The binder covers a patch of bacterial thioredoxin where a helix meets neighboring loops. The surface offers a tryptophan, several aliphatic side chains, exposed backbone and a cluster of acidic residues, and the binder lays its second and third helices across it.

Target sequence: MSNAIKVTKSTFENEVLTQAQLTIVKFGAEWCGPCKKLDPIIDEIVKDNGDVKVCYVDIDHDGELAAEYGILSVPSTLFFKQGKVMSSIIGLVPKAKLQTAIDQYK

Starting binder: SRIARLFRRIIRGIEEGITFEEFVRAFRRLQIRIVRELRRGRLSEREARRYLRRLWKDYHYYSELYQELERRRR

Predicted starting complex, target first:
């Protein structure tokens, strides 16, 4: 996750909930193969969408946060705007699906 | 342990044919229980992490089985 901002339960409000711009939060884990395959796709999204904030939550360290948002599987990608979850995508998906959601809520 | 018994109960329910909705709800309740036990100091952070990791792996495995069953019904 070289280009995503790592967030924790303690930083989540400041990094995600207070942000007016579209903020993408990927929930993942180091043991999750599909999460690793999603990482380069997320890096492309960051590169191509300079006005979108991208964050990462490690569910191994922040299981409480994952539980708060009902994350039962990884990867899960949540799209926040103005502190509200606008959409979610479960699992490994093509870049185009992520981009479509970005274009809708940007 | 209490958490281990809950895992076994969910697995038995799956073997007895609970619906996908019941399966999701049962795993969600287990997730909430693990976090509650952590907050109360009845699980260490290491123990809670192990249970949550197992939960996510079991959820993935059984959700694939439900999807396979749904494909075959078509």
């Amino acid at each position: 996750m070289s280009n995503a901002i790592k967030v924790t339960k303690s930083t989540f409000e400041n990094e995600v909930l207070t942000q007016a711009q579209l903020t993408i939060v990927k929930f993942g884990a180091e043991w999750c193969g599909p999460c690793k395959k999603l990482d380069p796709i997320i890096d492309e999204i960051v590169k191509d969408n300079g006005d979108v904030k991208v964050c990462y939550v490690d569910i191994d360290h922040d299981g409480e946060l994952a539980a708060e948002y009902g994350i039962l599987s990884v990867p899960s990608t949540l799209f926040f705007k103005q502190g509200k979850v606008m959409s979610s995508i479960i699992g490994l998906v093509p870049k185009a699906k992520l981009q479509t959601a970005i274009d809708q809520y940007k | 342990s209490r958490i281990a018994r809950l895992f076994r109960r969910i697995i038995r329910g799956i073997e007895e044919g609970i619906t996908f909705e019941e399966f999701v709800r049962a795993f969600r309740r287990l997730q909430i229980r693990i976090v509650r036990e952590l907050r109360r100091g009845r699980l260490s952070e290491r123990e809670a992490r192990r249970y949550l990791r197992r939960l996510w792996k079991d959820y993935h495995y059984y959700s694939e089985l439900y999807q396979e069953l749904e494909r075959r019904r078509r």

All structures and effects on binding described here are computed predictions, not laboratory measurements. Each mutant is a change to the binder, made on and compared with the baseline, the best design so far.

## Mutant 1: Lys57Tyr/Tyr59Thr

On helix 3, Lys57 has no steady target contact, while Tyr59 rests against the target's Leu72 and Ser73. The predicted effect of Lys57Tyr/Tyr59Thr on binding is unfavorable, and the starting design stays. Thr59 reaches Leu72 but not Ser73, and Tyr57 finds no partner. Losing the ring at 59 is a plausible cause, though the changes are not separated.

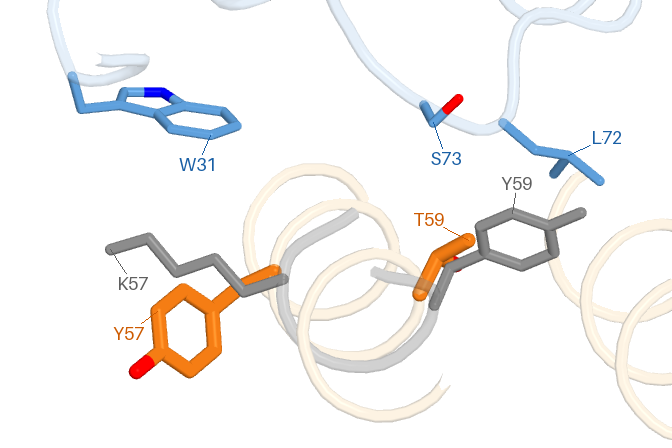
Lys57Tyr/Tyr59Thr near target Trp31, Leu72 and Ser73, with old side chains gray, new ones orange and target residues blue. Only one of the repeated predictions is pictured each time, with dashes for its possible hydrogen bonds; only those that persist from model to model count as bonds in the text.

## Mutant 2: Gln31Leu

Gln31, on helix 2, touches target Ala67 and Leu72 and hydrogen-bonds to the backbone of Ile71. Carrying Gln31Leu, the binder forms a weaker predicted interaction than the baseline. Leucine lies against target Ala67, Gly70 and Leu72, but its side chain cannot hydrogen-bond, and binder Arg28 also loses its bond to the Ala67 backbone. Nonpolar contact seems a poor substitute here.

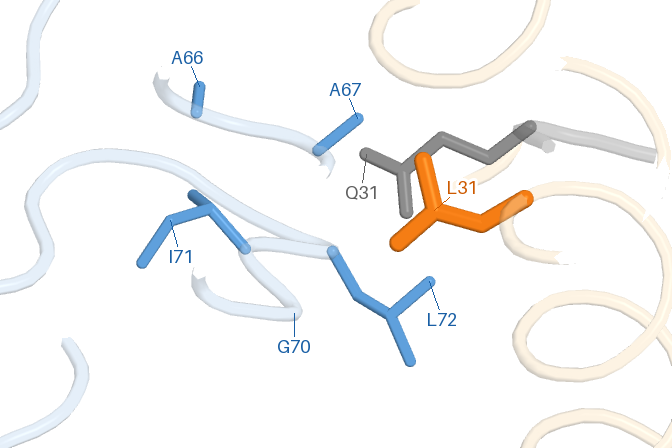
Gln31Leu beside target Ala67, Gly70, Ile71 and Leu72.

## Mutant 3: Phe27Ala/Arg49Leu

Phe27 on helix 2 only grazes target Leu72, as Arg49 on helix 3 does target Asp60. Given Phe27Ala/Arg49Leu, the binder is expected to bind about as before, so neither change is kept. Leu49 settles against Asp60, and Ala27 remains marginal. Neither original side chain appears essential.

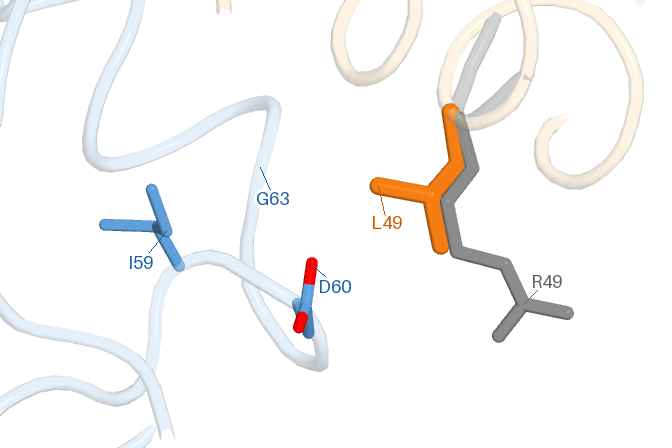
Arg49Leu near target Ile59, Asp60 and Gly63, with the old binder laid onto the new pose.

## Mutant 4: Tyr59Phe/Tyr61Glu

Tyr59 leans on target Leu72 and Ser73, while nearby binder Tyr61 has no lasting target contact. For Tyr59Phe/Tyr61Glu, the computed effect on binding is neutral, and the baseline stands. Phe59 keeps both contacts and Glu61 adds none, suggesting that the ring at 59 matters more than its hydroxyl.

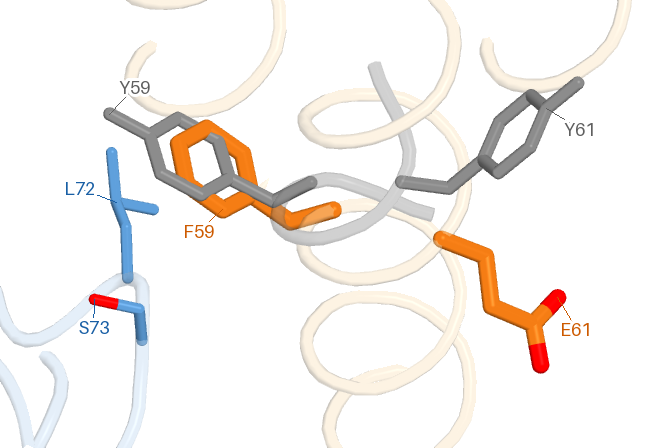
Tyr59Phe/Tyr61Glu with target Leu72 and Ser73.

## Mutant 5: Arg39Lys/Arg53Val

Arg39 on helix 2 forms a salt bridge with target Glu64, close to the like charge of target Lys9. Arg53 on helix 3 pairs with target Asp60. With Arg39Lys/Arg53Val, the modelled interaction is weaker than the baseline's. Lys39 merely brushes target Glu64 and Glu68, and Val53 scarcely reaches target Trp31 and Asp60. Either lost salt bridge could account for the decline.

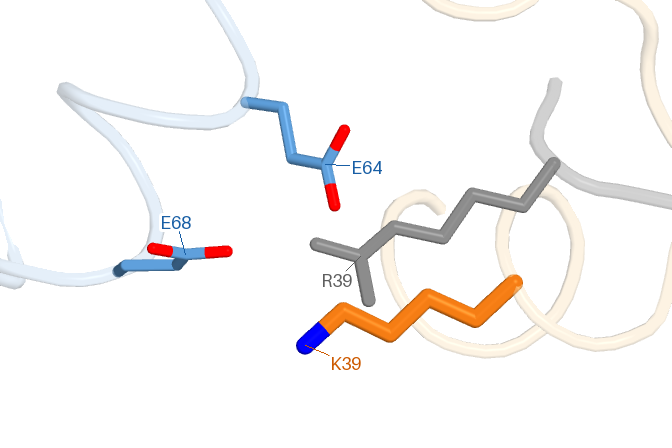
Arg39Lys beside target Glu64 and Glu68.

## Mutant 6: Leu55His/Lys57Arg

On helix 3, Leu55 just reaches target Leu72, and Lys57 has no steady partner. Given Leu55His/Lys57Arg, the binder is predicted to bind better, and this becomes the baseline. His55 only skims target Ile71 and Leu72, and Arg57 remains unengaged. Elsewhere, binder Trp56 gains contact with target Gly63, and binder His60 with target Trp31 and Ser73. The benefit may come indirectly from how helix 3 sits, and cannot be assigned to either change.

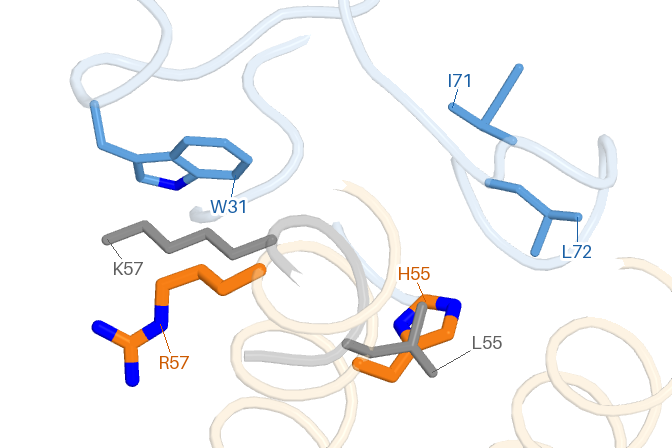
Leu55His/Lys57Arg with target Trp31, Ile71 and Leu72.

## Mutant 7: Trp56Tyr

Trp56 on helix 3 nestles among target Trp31, Ile59, Gly63, Ala66 and Leu72 and hydrogen-bonds to the Ile71 backbone. The predicted effect of Trp56Tyr is neutral, so the baseline is unchanged. Tyrosine covers much the same site and adds a bond to the target's Ala67 backbone, but binder His60 lets go of target Ser73 and Val74. These gains and losses may cancel.

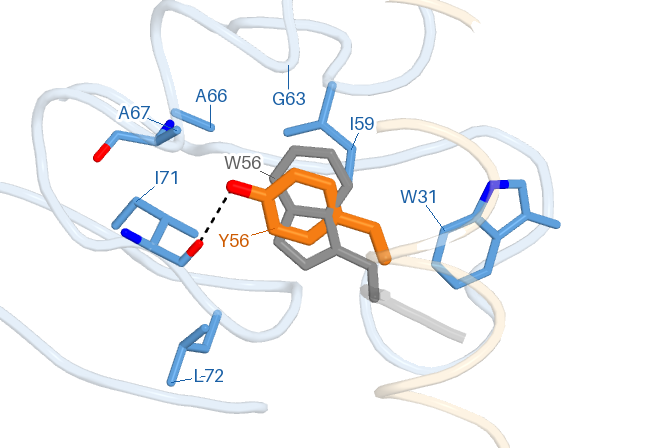
Trp56Tyr among target Trp31, Ile59, Ala66, Ala67, Ile71 and Leu72.

## Mutant 8: Phe27His/Trp56Tyr

Phe27 lightly touches target Leu72, while Trp56 fills the site between target Trp31 and Leu72. Carrying Phe27His/Trp56Tyr, the binder forms a stronger predicted interaction, and both changes enter the baseline. Tyr56 again bonds to the target backbone at Ala67 and Ile71. Binder Arg57 now lies on target Trp31 and forms a salt bridge with Asp60, while binder Arg39 gives up its bridge to Glu64. Since Trp56Tyr alone is neutral, His27 seems to contribute, although its faint contact with Leu72 does not explain how.

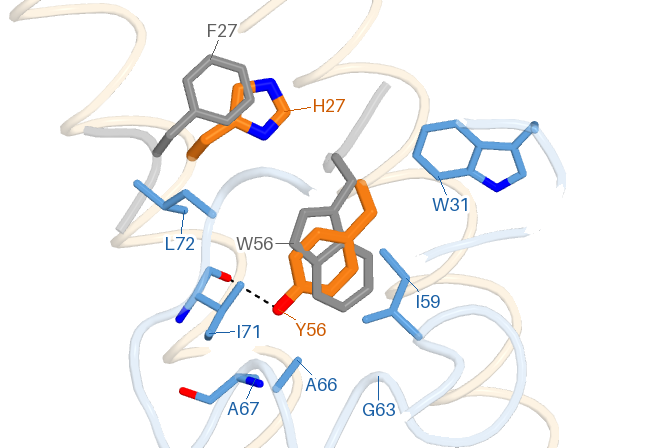
Phe27His/Trp56Tyr with target Trp31, Ile59, Ala67, Ile71 and Leu72.

## Mutant 9: Leu52Ala

Leu52 on helix 3 covers Gly63 and Glu64 of the target helix. Given Leu52Ala, the binder is expected to bind far worse. Alanine makes no steady contact, and binder Leu38 and Tyr56 lose their hold on Glu64 and Gly63, respectively. Glycine leaves room on a helix surface, and leucine probably has the reach to fill it.

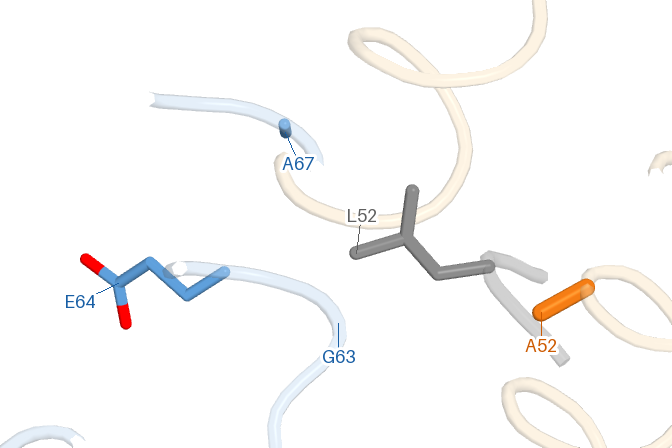
Leu52Ala opposite target Gly63, Glu64 and Ala67.

## Mutant 10: Arg57Asp

Arg57 lies along target Trp31 and pairs with target Asp60. The computed effect of Arg57Asp on binding is strongly unfavorable. Aspartate keeps neither contact. It is probably too short to cover the tryptophan, and its negative charge would tend to repel Asp60.

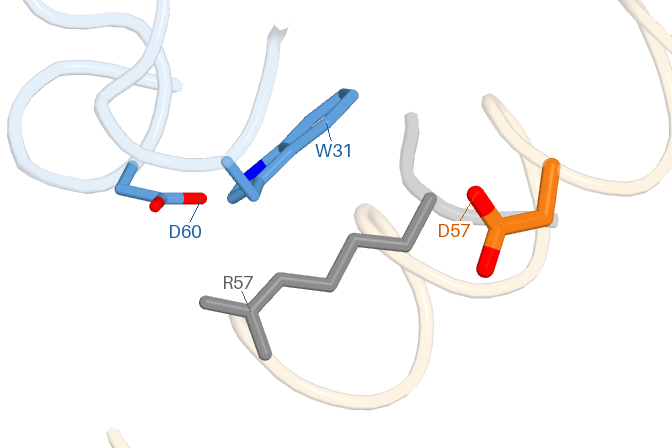
Arg57Asp beside target Trp31 and Asp60.

## Mutant 11: Arg53Asp/Arg57Tyr

Arg53 presses against target Asp60 and bonds to its backbone, while Arg57 engages target Asp60 and Trp31. With Arg53Asp/Arg57Tyr, the predicted interaction is far weaker than the baseline's. The binder cannot be placed reliably, so its new contacts are unknown. Removing two positive charges and adding a negative one near Asp60 is a plausible cause.

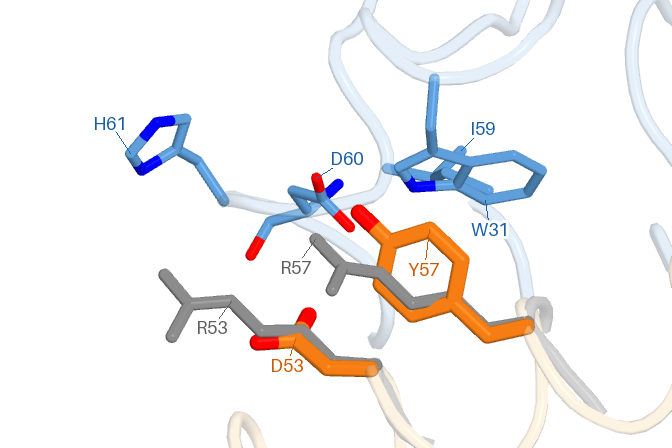
Arg53Asp/Arg57Tyr laid onto the baseline pose, near target Trp31, Ile59, Asp60 and His61.

## Mutant 12: Arg28Pro/His55Asp

Arg28 on helix 2 now only skims target Ala67, Gly70 and Leu72, and His55 grazes Leu72. Given Arg28Pro/His55Asp, the binder is predicted to bind far worse. No trustworthy arrangement of the complex emerges, leaving only general chemistry as a guide. Proline may distort helix 2, and aspartate may be unwelcome near an acidic surface.

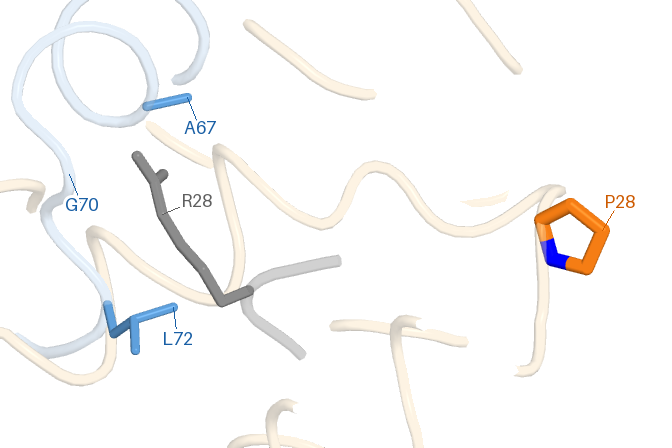
Arg28Pro laid onto the baseline pose, near target Ala67, Gly70 and Leu72.

## Mutant 13: Leu38Phe/Arg53Tyr

Leu38 on helix 2 rests on target Glu64, and Arg53 holds the backbone of target Asp60. For Leu38Phe/Arg53Tyr, the prediction is strongly unfavorable. Phe38 has no steady contact, Tyr53 meets target Trp31 in place of Asp60, and binder Leu52 and Tyr56 lose some packing. Either ring may disturb the fit, and the lost backbone bond probably adds to the cost.

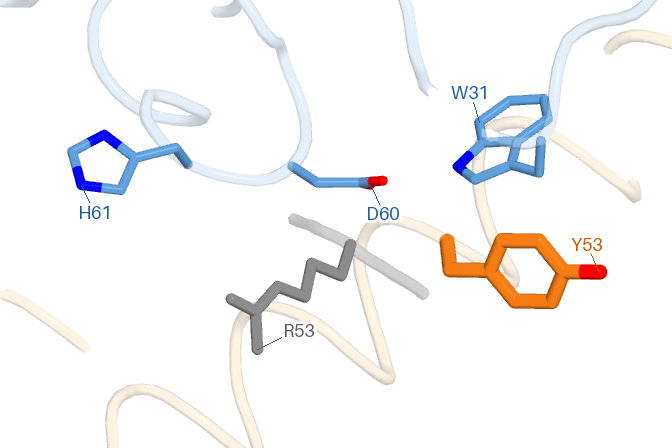
Arg53Tyr near target Trp31, Asp60 and His61.

## Mutant 14: Gln31Leu/Leu52Val

Gln31 touches target Ala67 and bonds to the Ile71 backbone, while Leu52 covers target Gly63 and Glu64. Carrying Gln31Leu/Leu52Val, the binder forms a far weaker modelled interaction. Leu31 keeps Ala67 without the hydrogen bond, and Val52 only brushes target Ile59. Both losses echo the earlier single changes, suggesting a need for polarity at 31 and length at 52.

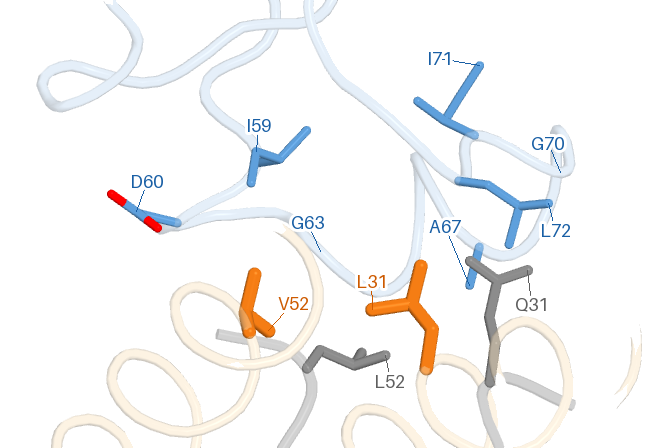
Gln31Leu/Leu52Val with target Ile59, Gly63, Ala67 and Ile71.

## Mutant 15: Gln31Trp/His60Val

Gln31 engages target Ala67 and Ile71, and His60 on helix 3 rests on the target's Trp31. Given Gln31Trp/His60Val, the binder is expected to bind far worse. Yet its new tryptophan keeps the Ile71 bond and spreads onto target Gly70 and Leu72, while Val60 reaches target Trp31, Pro34 and Val74. These local contacts do not explain the result. The cost may lie elsewhere, as binder Leu52 loses target Glu64 and binder Tyr56 loses target Gly63.

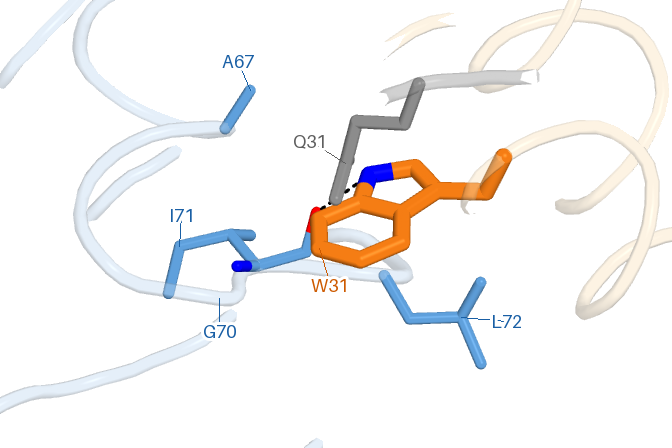
Gln31Trp against target Ala67, Gly70, Ile71 and Leu72.

## Mutant 16: Leu38Met/Arg53Lys

Leu38 contacts target Glu64, and Arg53 both touches target Asp60 and bonds to its backbone. The computed effect of Leu38Met/Arg53Lys is unfavorable. Both new side chains keep their partners, but Lys53 lacks the backbone bond. Positive charge alone may not replace arginine's hydrogen-bonding geometry, though methionine could share the blame.

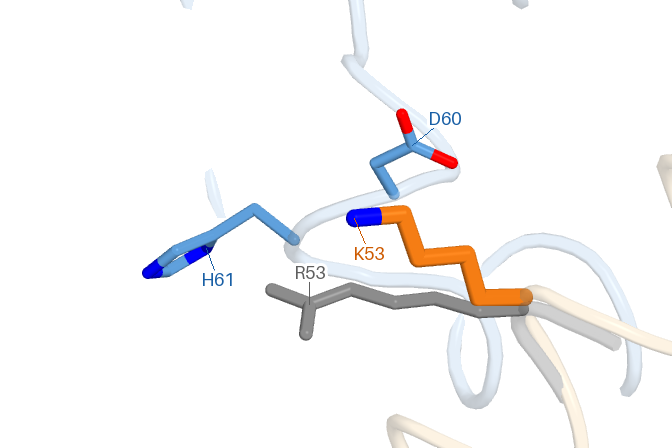
Arg53Lys beside target Asp60 and His61.

## Mutant 17: Ser63Glu

Ser63, farther along helix 3, has no steady target contact. Carrying Ser63Glu, the binder forms a stronger predicted interaction, and this becomes the baseline. Glu63 hydrogen-bonds to target Ser73, with no other contacts shifting. The longer side chain apparently spans a gap that serine cannot.

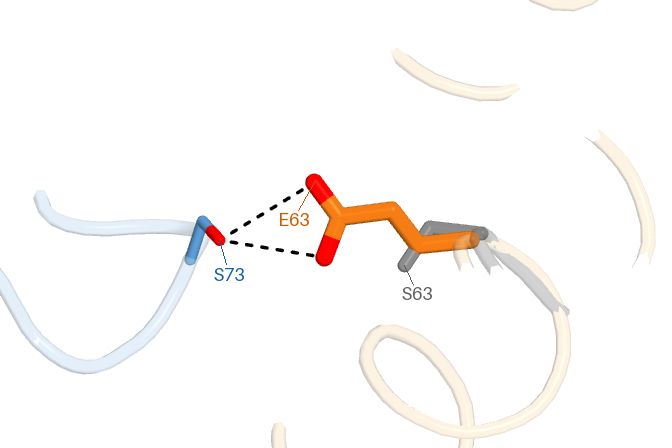
Ser63Glu beside target Ser73.

## Mutant 18: Gln31Ala

Gln31 still lies on target Ala67 and bonds to the Ile71 backbone. Given Gln31Ala, the binder is predicted to bind worse. Alanine hardly reaches Ala67 and loses the bond, and binder Glu63 also loses its bond to target Ser73. Glutamine's combination of reach and a polar tip seems to suit this site.

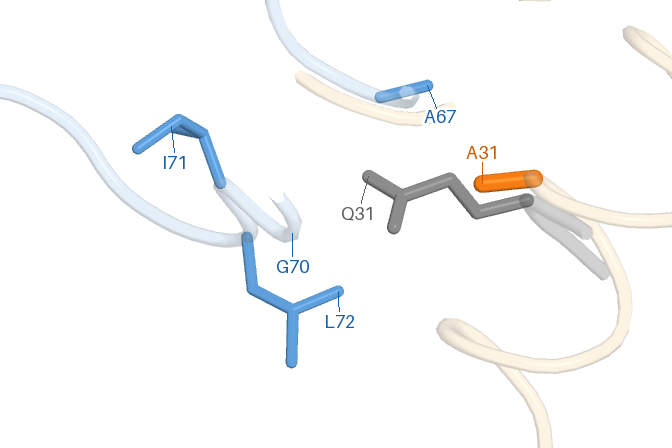
Gln31Ala near target Ala67, Gly70, Ile71 and Leu72.

## Mutant 19: Val24Ile/Glu63Leu

Val24 on helix 2 grazes target Leu72, and Glu63 bonds to target Ser73. The predicted effect of Val24Ile/Glu63Leu is unfavorable. Ile24 stays peripheral, and Leu63 only brushes Ser73. The missing hydrogen bond is the likelier cause, although binder Tyr56 also loses contact with target Trp31 and Gly63.

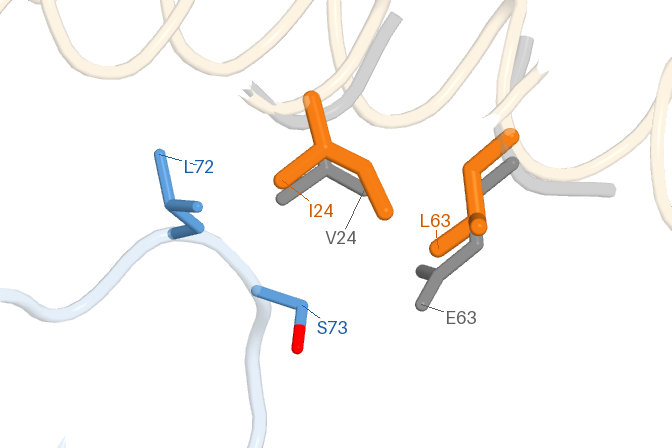
Val24Ile/Glu63Leu with target Leu72 and Ser73.

## What this surface asks of a binder

The best design is mutant 17, which carries Phe27His/Leu55His/Trp56Tyr/Lys57Arg/Ser63Glu. It is predicted to bind far better than the start, with a confidently modelled interface.

Final binder: SRIARLFRRIIRGIEEGITFEEFVRAHRRLQIRIVRELRRGRLSEREARRYLRRHYRDYHYYEELYQELERRRR

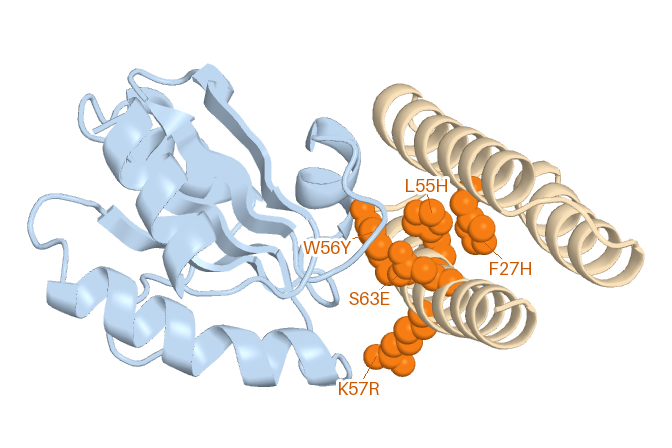
The final complex, with the target pale blue, the binder pale orange and side chains that differ from the start as orange spheres.

The predictions favor a core on binder helix 3: an aromatic residue at 56 that also hydrogen-bonds to target backbone, leucine at 52 over target Gly63 and Glu64, and probably a tyrosine or phenylalanine at 59 against target Leu72 and Ser73.

Around that core, they favor long polar side chains: arginines at 53 and 57 facing target Asp60, glutamine at 31 for the target's Ile71 backbone, and glutamate at 63 for target Ser73. Binder Leu38 and Arg39 meet the target's Glu64 and Glu68, though neither is tested alone. Histidines at 27 and 55 accompany predicted gains without a clear contact to explain them.

The predictions disfavor shortening binder position 52, replacing Gln31 with a nonpolar residue, and placing acids near target Asp60. Paired changes also caution against proline within helix 2 and bulky rings at 31, 38 or 53, even where a ring adds local contacts.